Scientist: This site on a bacterial SnoaL-like domain-containing protein mixes oily and aromatic side chains with polar groups. A binder has to cover it while making up for the water it strips from those groups.

The target sequence is: MSTAATDEAAVRELHRGFIDANKVGDVAFLKAHMVPGDKLIWDNLNKSVYIGLDHICRLWEYLRYVSGGVPAQVEVWDEQVHVVGDLAWVHAMMRFQADFGPVGKVDMPSRETEIWQRIDGEWKMVHFHCSIHEPEGAEGGL

The starting minibinder, of 65 residues, is: MLTDEQRKKILDLLRQVPDDPEERERRFDAVDEATGGYPADDPDLRQFVFLFRRALANRDRERAR

Colleague: All the structures and binding effects here are computed predictions, with nothing measured in a laboratory. Each design is compared with its parent, the best one so far.

Scientist: Does mutating the binder from Q to F at position 47 weaken the interaction?

Colleague: No, it is predicted to tighten, and this becomes the parent. In the binder's third helix, Q47 rests against target L59, while the ring reaches target N44 and N46. Its broad face may fit that surface better.

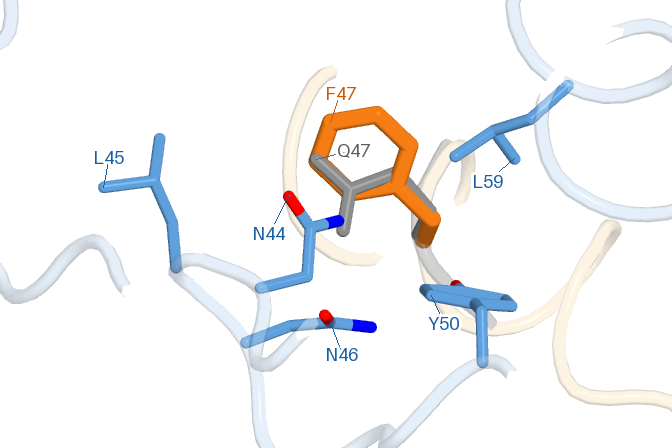
Q to F at position 47 near target N44, N46 and L59, with the old side chain gray, the new orange and target residues blue. Only one of the repeated predictions is pictured each time, with dashes for its possible hydrogen bonds; the text goes by what most predictions agree on, which may be fewer bonds.

Scientist: Does a design with P to E at position 43 and R to E at position 59 outperform the parent?

Colleague: No, its predicted binding is far worse. Binder E43 adds hydrogen bonds to target S48 and V49, but E59 loses the arginine's bond to the backbone of target P102. Either mutation could be responsible.

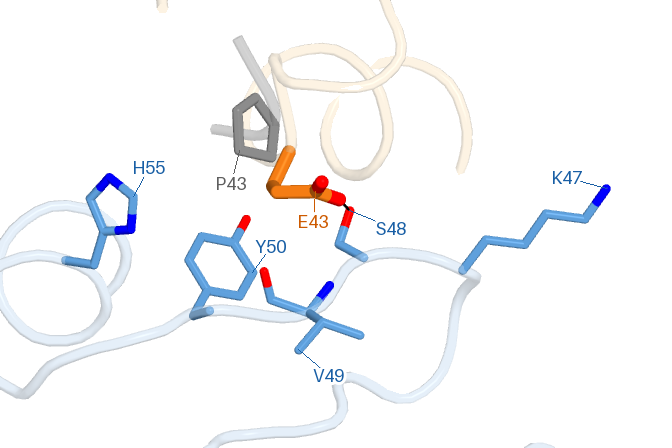
P to E at position 43, near target S48, V49 and Y50.

Scientist: Is the binder improved by P to Y at position 43 with F to K at position 47?

Colleague: It appears not; the prediction hardly changes. The binder shifts, and its position 43 lets go of target Y50. Its K47 now touches that ring and hydrogen-bonds to target S48 and V49, perhaps compensating.

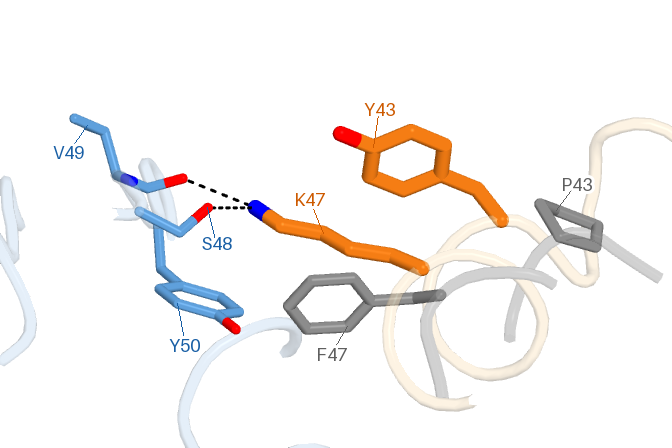
P to Y at position 43 and F to K at position 47 near target S48 and Y50, with the old binder laid onto the new pose.

Scientist: What would you expect from K to N at position 8 with L to Q at position 56?

Colleague: I would expect weaker binding. In the first helix, N8 keeps target Y65 but loses Y62. Binder Q56 still touches target V103, but their backbone hydrogen bond is gone. Both losses may contribute.

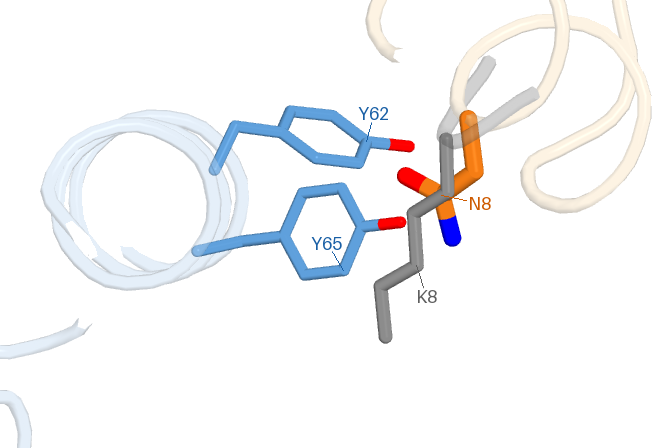
K to N at position 8, near target Y62 and Y65.

Scientist: Do F to M at position 52 and R to L at position 54 weaken the interaction?

Colleague: Yes, greatly, in the prediction. Binder F52 spans target V66, F100 and V103, whereas methionine reaches only V103. Position 54 touches target M108 either way. Lost nonpolar coverage is a plausible cause, though neither mutation is isolated.

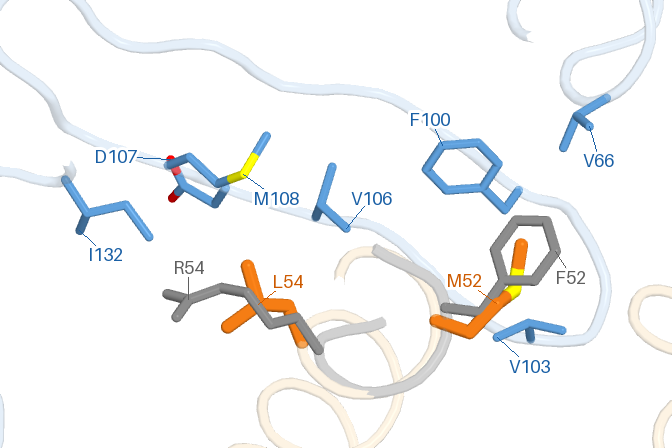
F to M at position 52 and R to L at position 54, near target V66, F100, V103 and M108.

Scientist: Does F to K at position 48 with R to V at position 54 beat the parent?

Colleague: No, it is predicted to do far worse, and the binder cannot be placed reliably. In the parent, F48 nestles among target L59, Y62, L63 and V66, and R54 touches target M108. Burying a charge where that ring sat is probably costly, but there are no dependable new contacts to check.

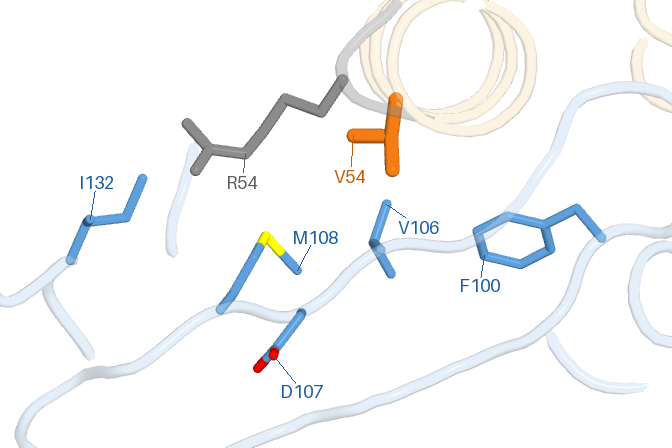
R to V at position 54 near target M108 and I132, with the variant laid onto the parent's pose.

Scientist: Is the binder improved by D to E at position 44 and A to E at position 55?

Colleague: It appears not; predicted binding worsens sharply, with no trustworthy arrangement of the complex. The parent's D44 bonds to target H55 and R58, and its A55 lies against target V103, G104 and K105. A longer acidic side chain might fit poorly in either place.

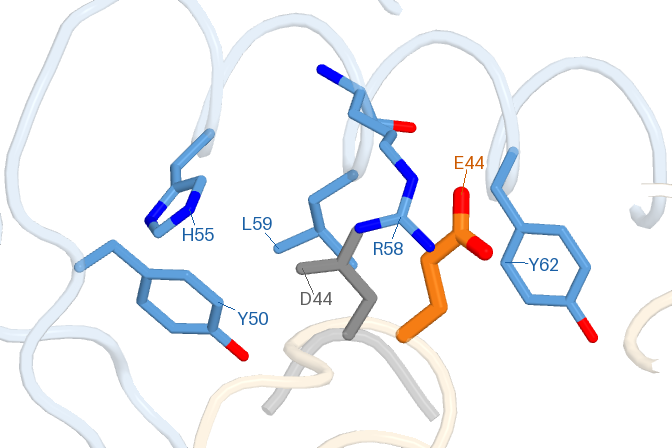
D to E at position 44, near target H55, R58 and Y62.

Scientist: What should L to V at position 11 and R to G at position 15 do to binding?

Colleague: They are expected to weaken it greatly. In the binder's first helix, V11 keeps target V66 but loses Y62, while G15 gives up V66 and only grazes target P102 and V103. Shortening both side chains probably leaves this surface poorly covered.

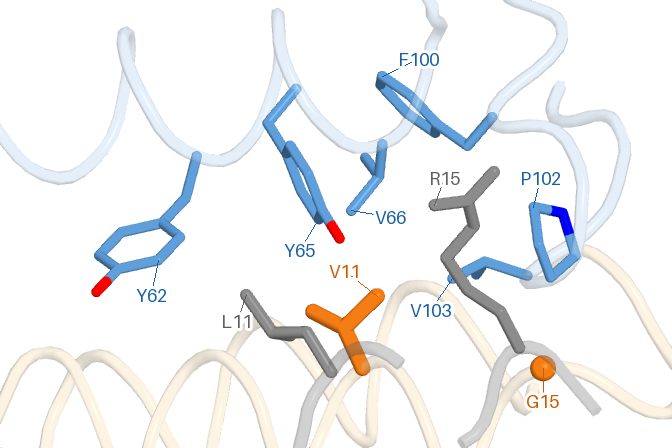
L to V at position 11 and R to G at position 15, near target Y62, V66 and V103.

Scientist: Does V to A at position 17 weaken the interaction?

Colleague: No, the modelled interaction is essentially unaffected. This binder loop residue touches target P102 and V103 in both forms, so a methyl group seems sufficient. The parent keeps its valine.

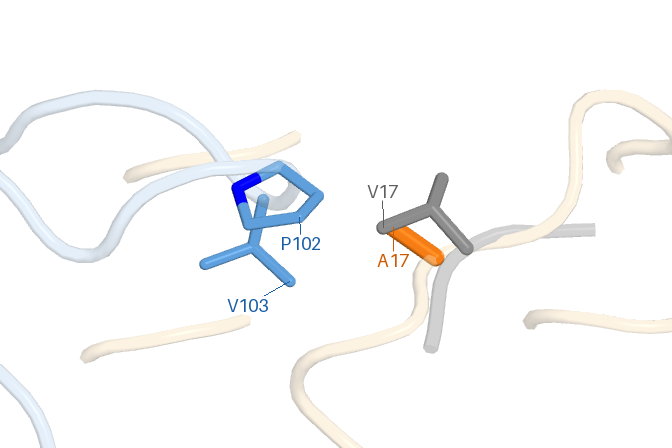
V to A at position 17, near target P102 and V103.

Scientist: Does R to M at position 15 with Y to K at position 38 outperform the parent?

Colleague: No, they are predicted to perform alike. Methionine lies against target V66 and V103, as arginine does. Binder position 38, in a loop, makes no lasting contact either way. Neither mutation is kept from this design.

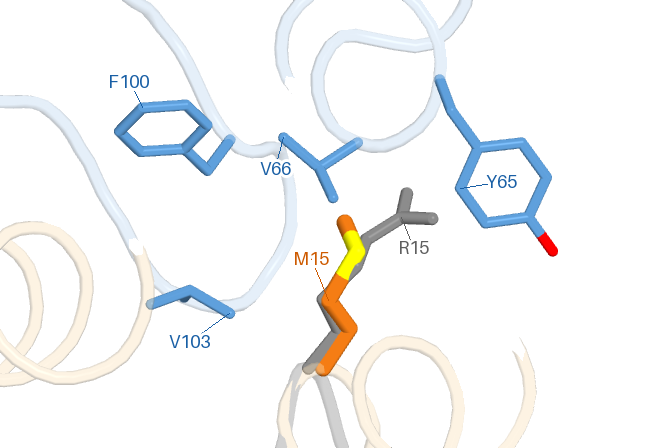
R to M at position 15, near target V66 and V103.

Scientist: Is the binder improved by R to K at position 7 with R to M at position 15?

Colleague: It appears so from the prediction, and both enter the parent. Binder K7 stays against target Y62 without arginine's hydrogen bond, and M15 now reaches target F100 as well as V66 and V103. Since methionine brings no gain in the previous pairing, the benefit may come from the lysine or the combination.

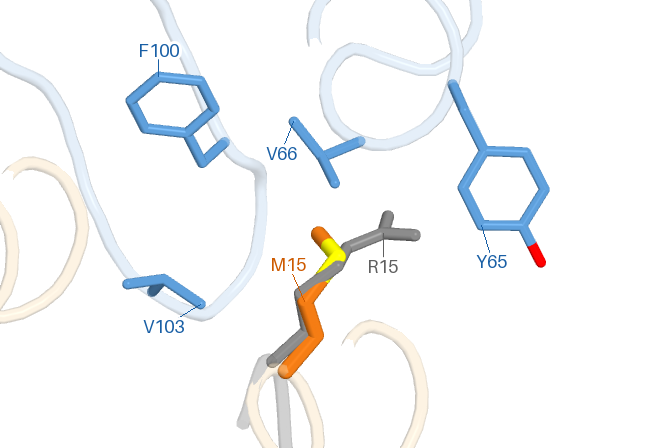
R to M at position 15, near target V66, F100 and V103.

Scientist: What would you expect from P to I at position 43 and R to K at position 59?

Colleague: Probably no change in predicted binding. Binder I43 stays against target Y50 and trades H55 for R58 and L59, but loses its backbone hydrogen bond to Y50. Binder K59 preserves the bond to target P102. Gains and losses may cancel.

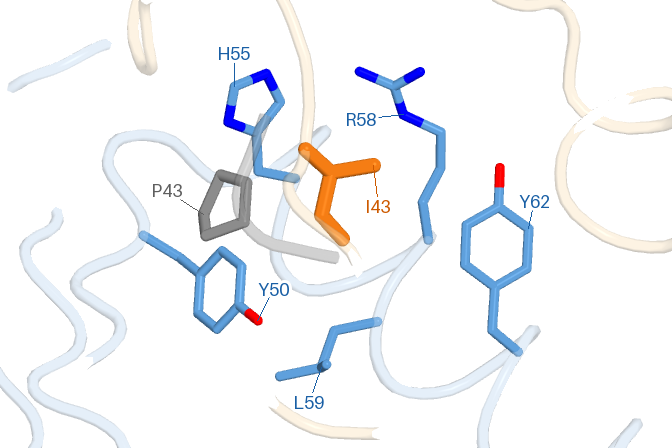
P to I at position 43 near target Y50, R58 and L59, with the old binder laid onto the new pose.

Scientist: Does reverting F to Q at position 47 weaken the interaction?

Colleague: Yes, the predicted loss is large. Glutamine keeps touching target L59 and hydrogen-bonds to target N44 and N46, where the ring lay. Those bonds may not repay the cost of shedding water and losing the ring's fit.

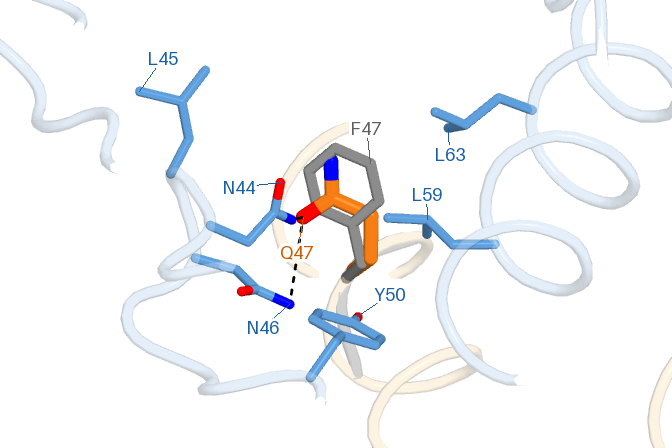
F to Q at position 47, near target N44, N46 and L59.

Scientist: Does M to Q at position 15 with R to K at position 59 outperform the parent?

Colleague: No, its computed binding falls far short. Binder Q15 gains a hydrogen bond to the backbone of target V66 but loses methionine's contact with target F100. Binder K59 bonds to target P102 as arginine does.

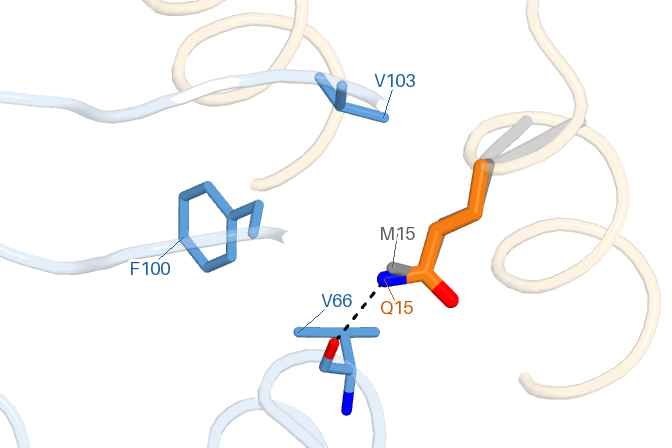
M to Q at position 15, near target V66, F100 and V103.

Scientist: Is the binder improved by D to S at position 12 and L to I at position 56?

Colleague: It appears not; the prediction stays level. Binder S12 loses some contact with target Y65 but retains the hydrogen bond, and I56 replaces leucine against target V103. Both seem to preserve enough of the original chemistry.

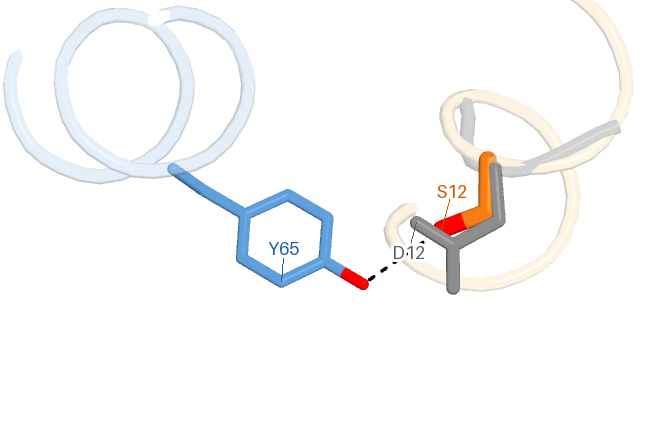
D to S at position 12, near target Y65.

Scientist: What should R to K at position 59 do alone, if anything?

Colleague: Nothing much is expected. Either side chain donates a hydrogen bond to the backbone of target P102. This points to the glutamine at binder position 15 as the likely problem when those two mutations are paired.

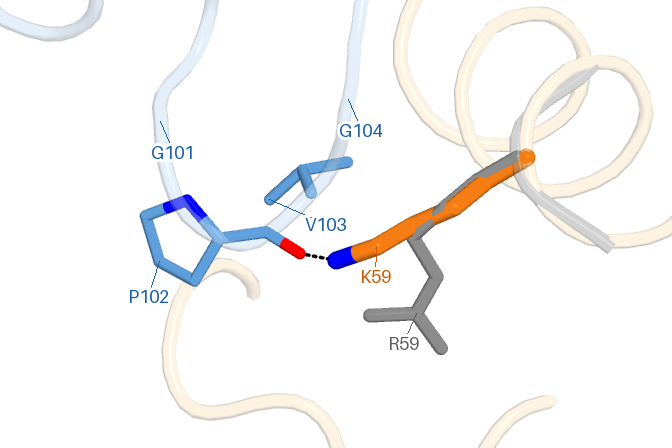
R to K at position 59, near target P102 and V103.

Scientist: Do D to T at position 12 and F to D at position 47 weaken the interaction?

Colleague: No, predicted binding is about the same. Binder T12 keeps the hydrogen bond to target Y65, while D47 swaps the ring's contacts for hydrogen bonds to target N44, S48 and Y50. Like lysine there, and unlike glutamine, it reaches the target strand carrying S48 and Y50, which may offer an alternative grip.

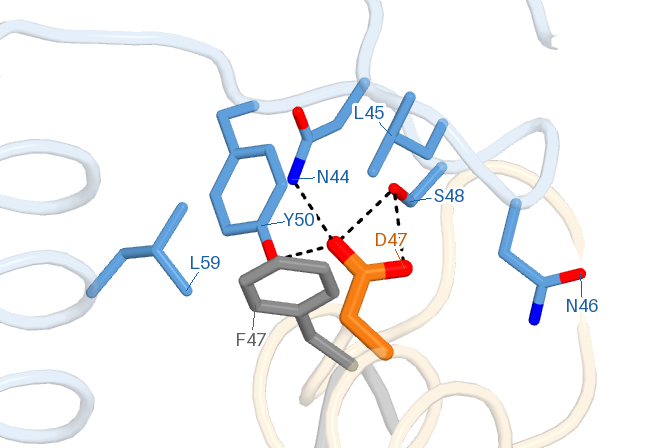
F to D at position 47, near target N44, S48 and Y50.

Scientist: Does the design with F to I at position 50 outperform the parent?

Colleague: No, it is predicted to bind less well. Binder F50 bridges target L45, N46, M108 and I132, while isoleucine retains only N46. The shorter, branched side chain apparently cannot span that mostly nonpolar patch.

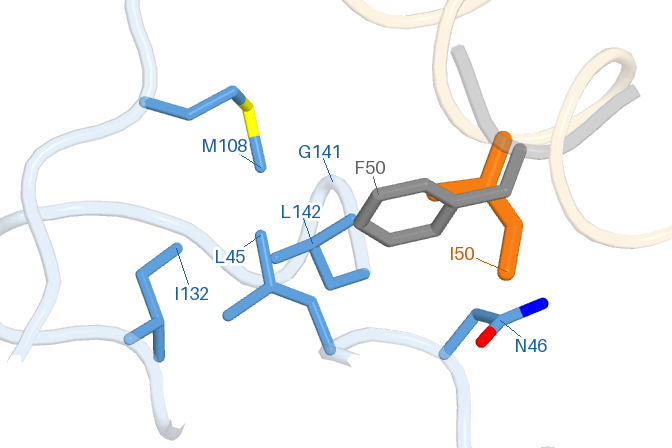
F to I at position 50, near target L45, N46, M108 and I132.

Scientist: Is the binder improved by R to H at position 27 and P to I at position 43?

Colleague: It appears so; predicted binding strengthens, and both are kept. Binder I43 trades target H55 for S48 and this time retains the backbone hydrogen bond to target Y50. Position 27, in the second helix, has no persistent target contact before or after. The contacts do not settle which mutation helps.

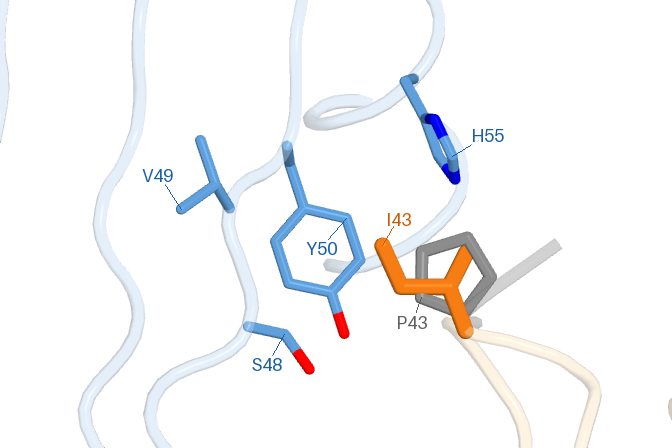
P to I at position 43, near target S48, Y50 and H55.

Scientist: Which design is best overall?

Colleague: That one, with a confidently modelled interface and far better predicted binding than the start. It carries R to K at position 7, R to M at position 15, R to H at position 27, P to I at position 43 and Q to F at position 47.

Its sequence is: MLTDEQKKKILDLLMQVPDDPEERERHFDAVDEATGGYPADDIDLRFFVFLFRRALANRDRERAR

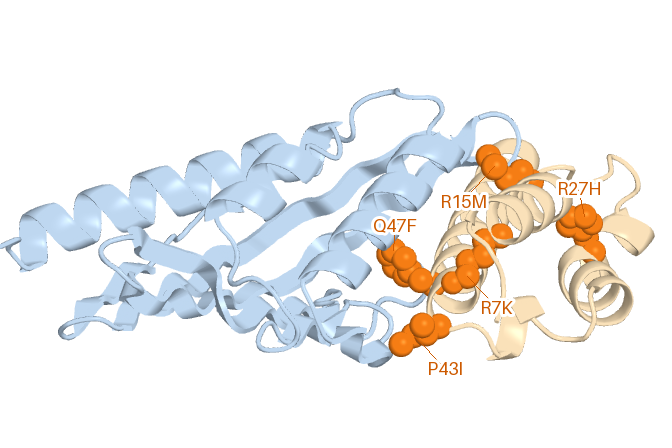
The final complex, with the target pale blue, the binder pale orange and side chains that differ from the start as orange spheres.

Scientist: So what does this target want from a binder?

Colleague: The predictions favor an aromatic face on the binder's third helix: F47 over target N44 and N46, F48 against target L59, Y62, L63 and V66, F50 reaching target L45, M108 and I132, and F52 on target F100 and V103. Single mutations support the rings at 47 and 50, while the evidence for 48 and 52 comes from pairs. On the first helix, they favor nonpolar L11 and M15 around target V66.

At the edges, they favor a backbone hydrogen bond from binder I43 to target Y50. They tolerate several small hydrogen-bonding residues at binder position 12, alanine at 17, and arginine or lysine at 59. They argue against shrinking the central nonpolar side chains, against glutamine at 47 and probably 15, and, less certainly, against lysine at 48 or glutamate at 43, 44, 55 or 59. Extra hydrogen bonds are no dependable substitute for close nonpolar contact at this site.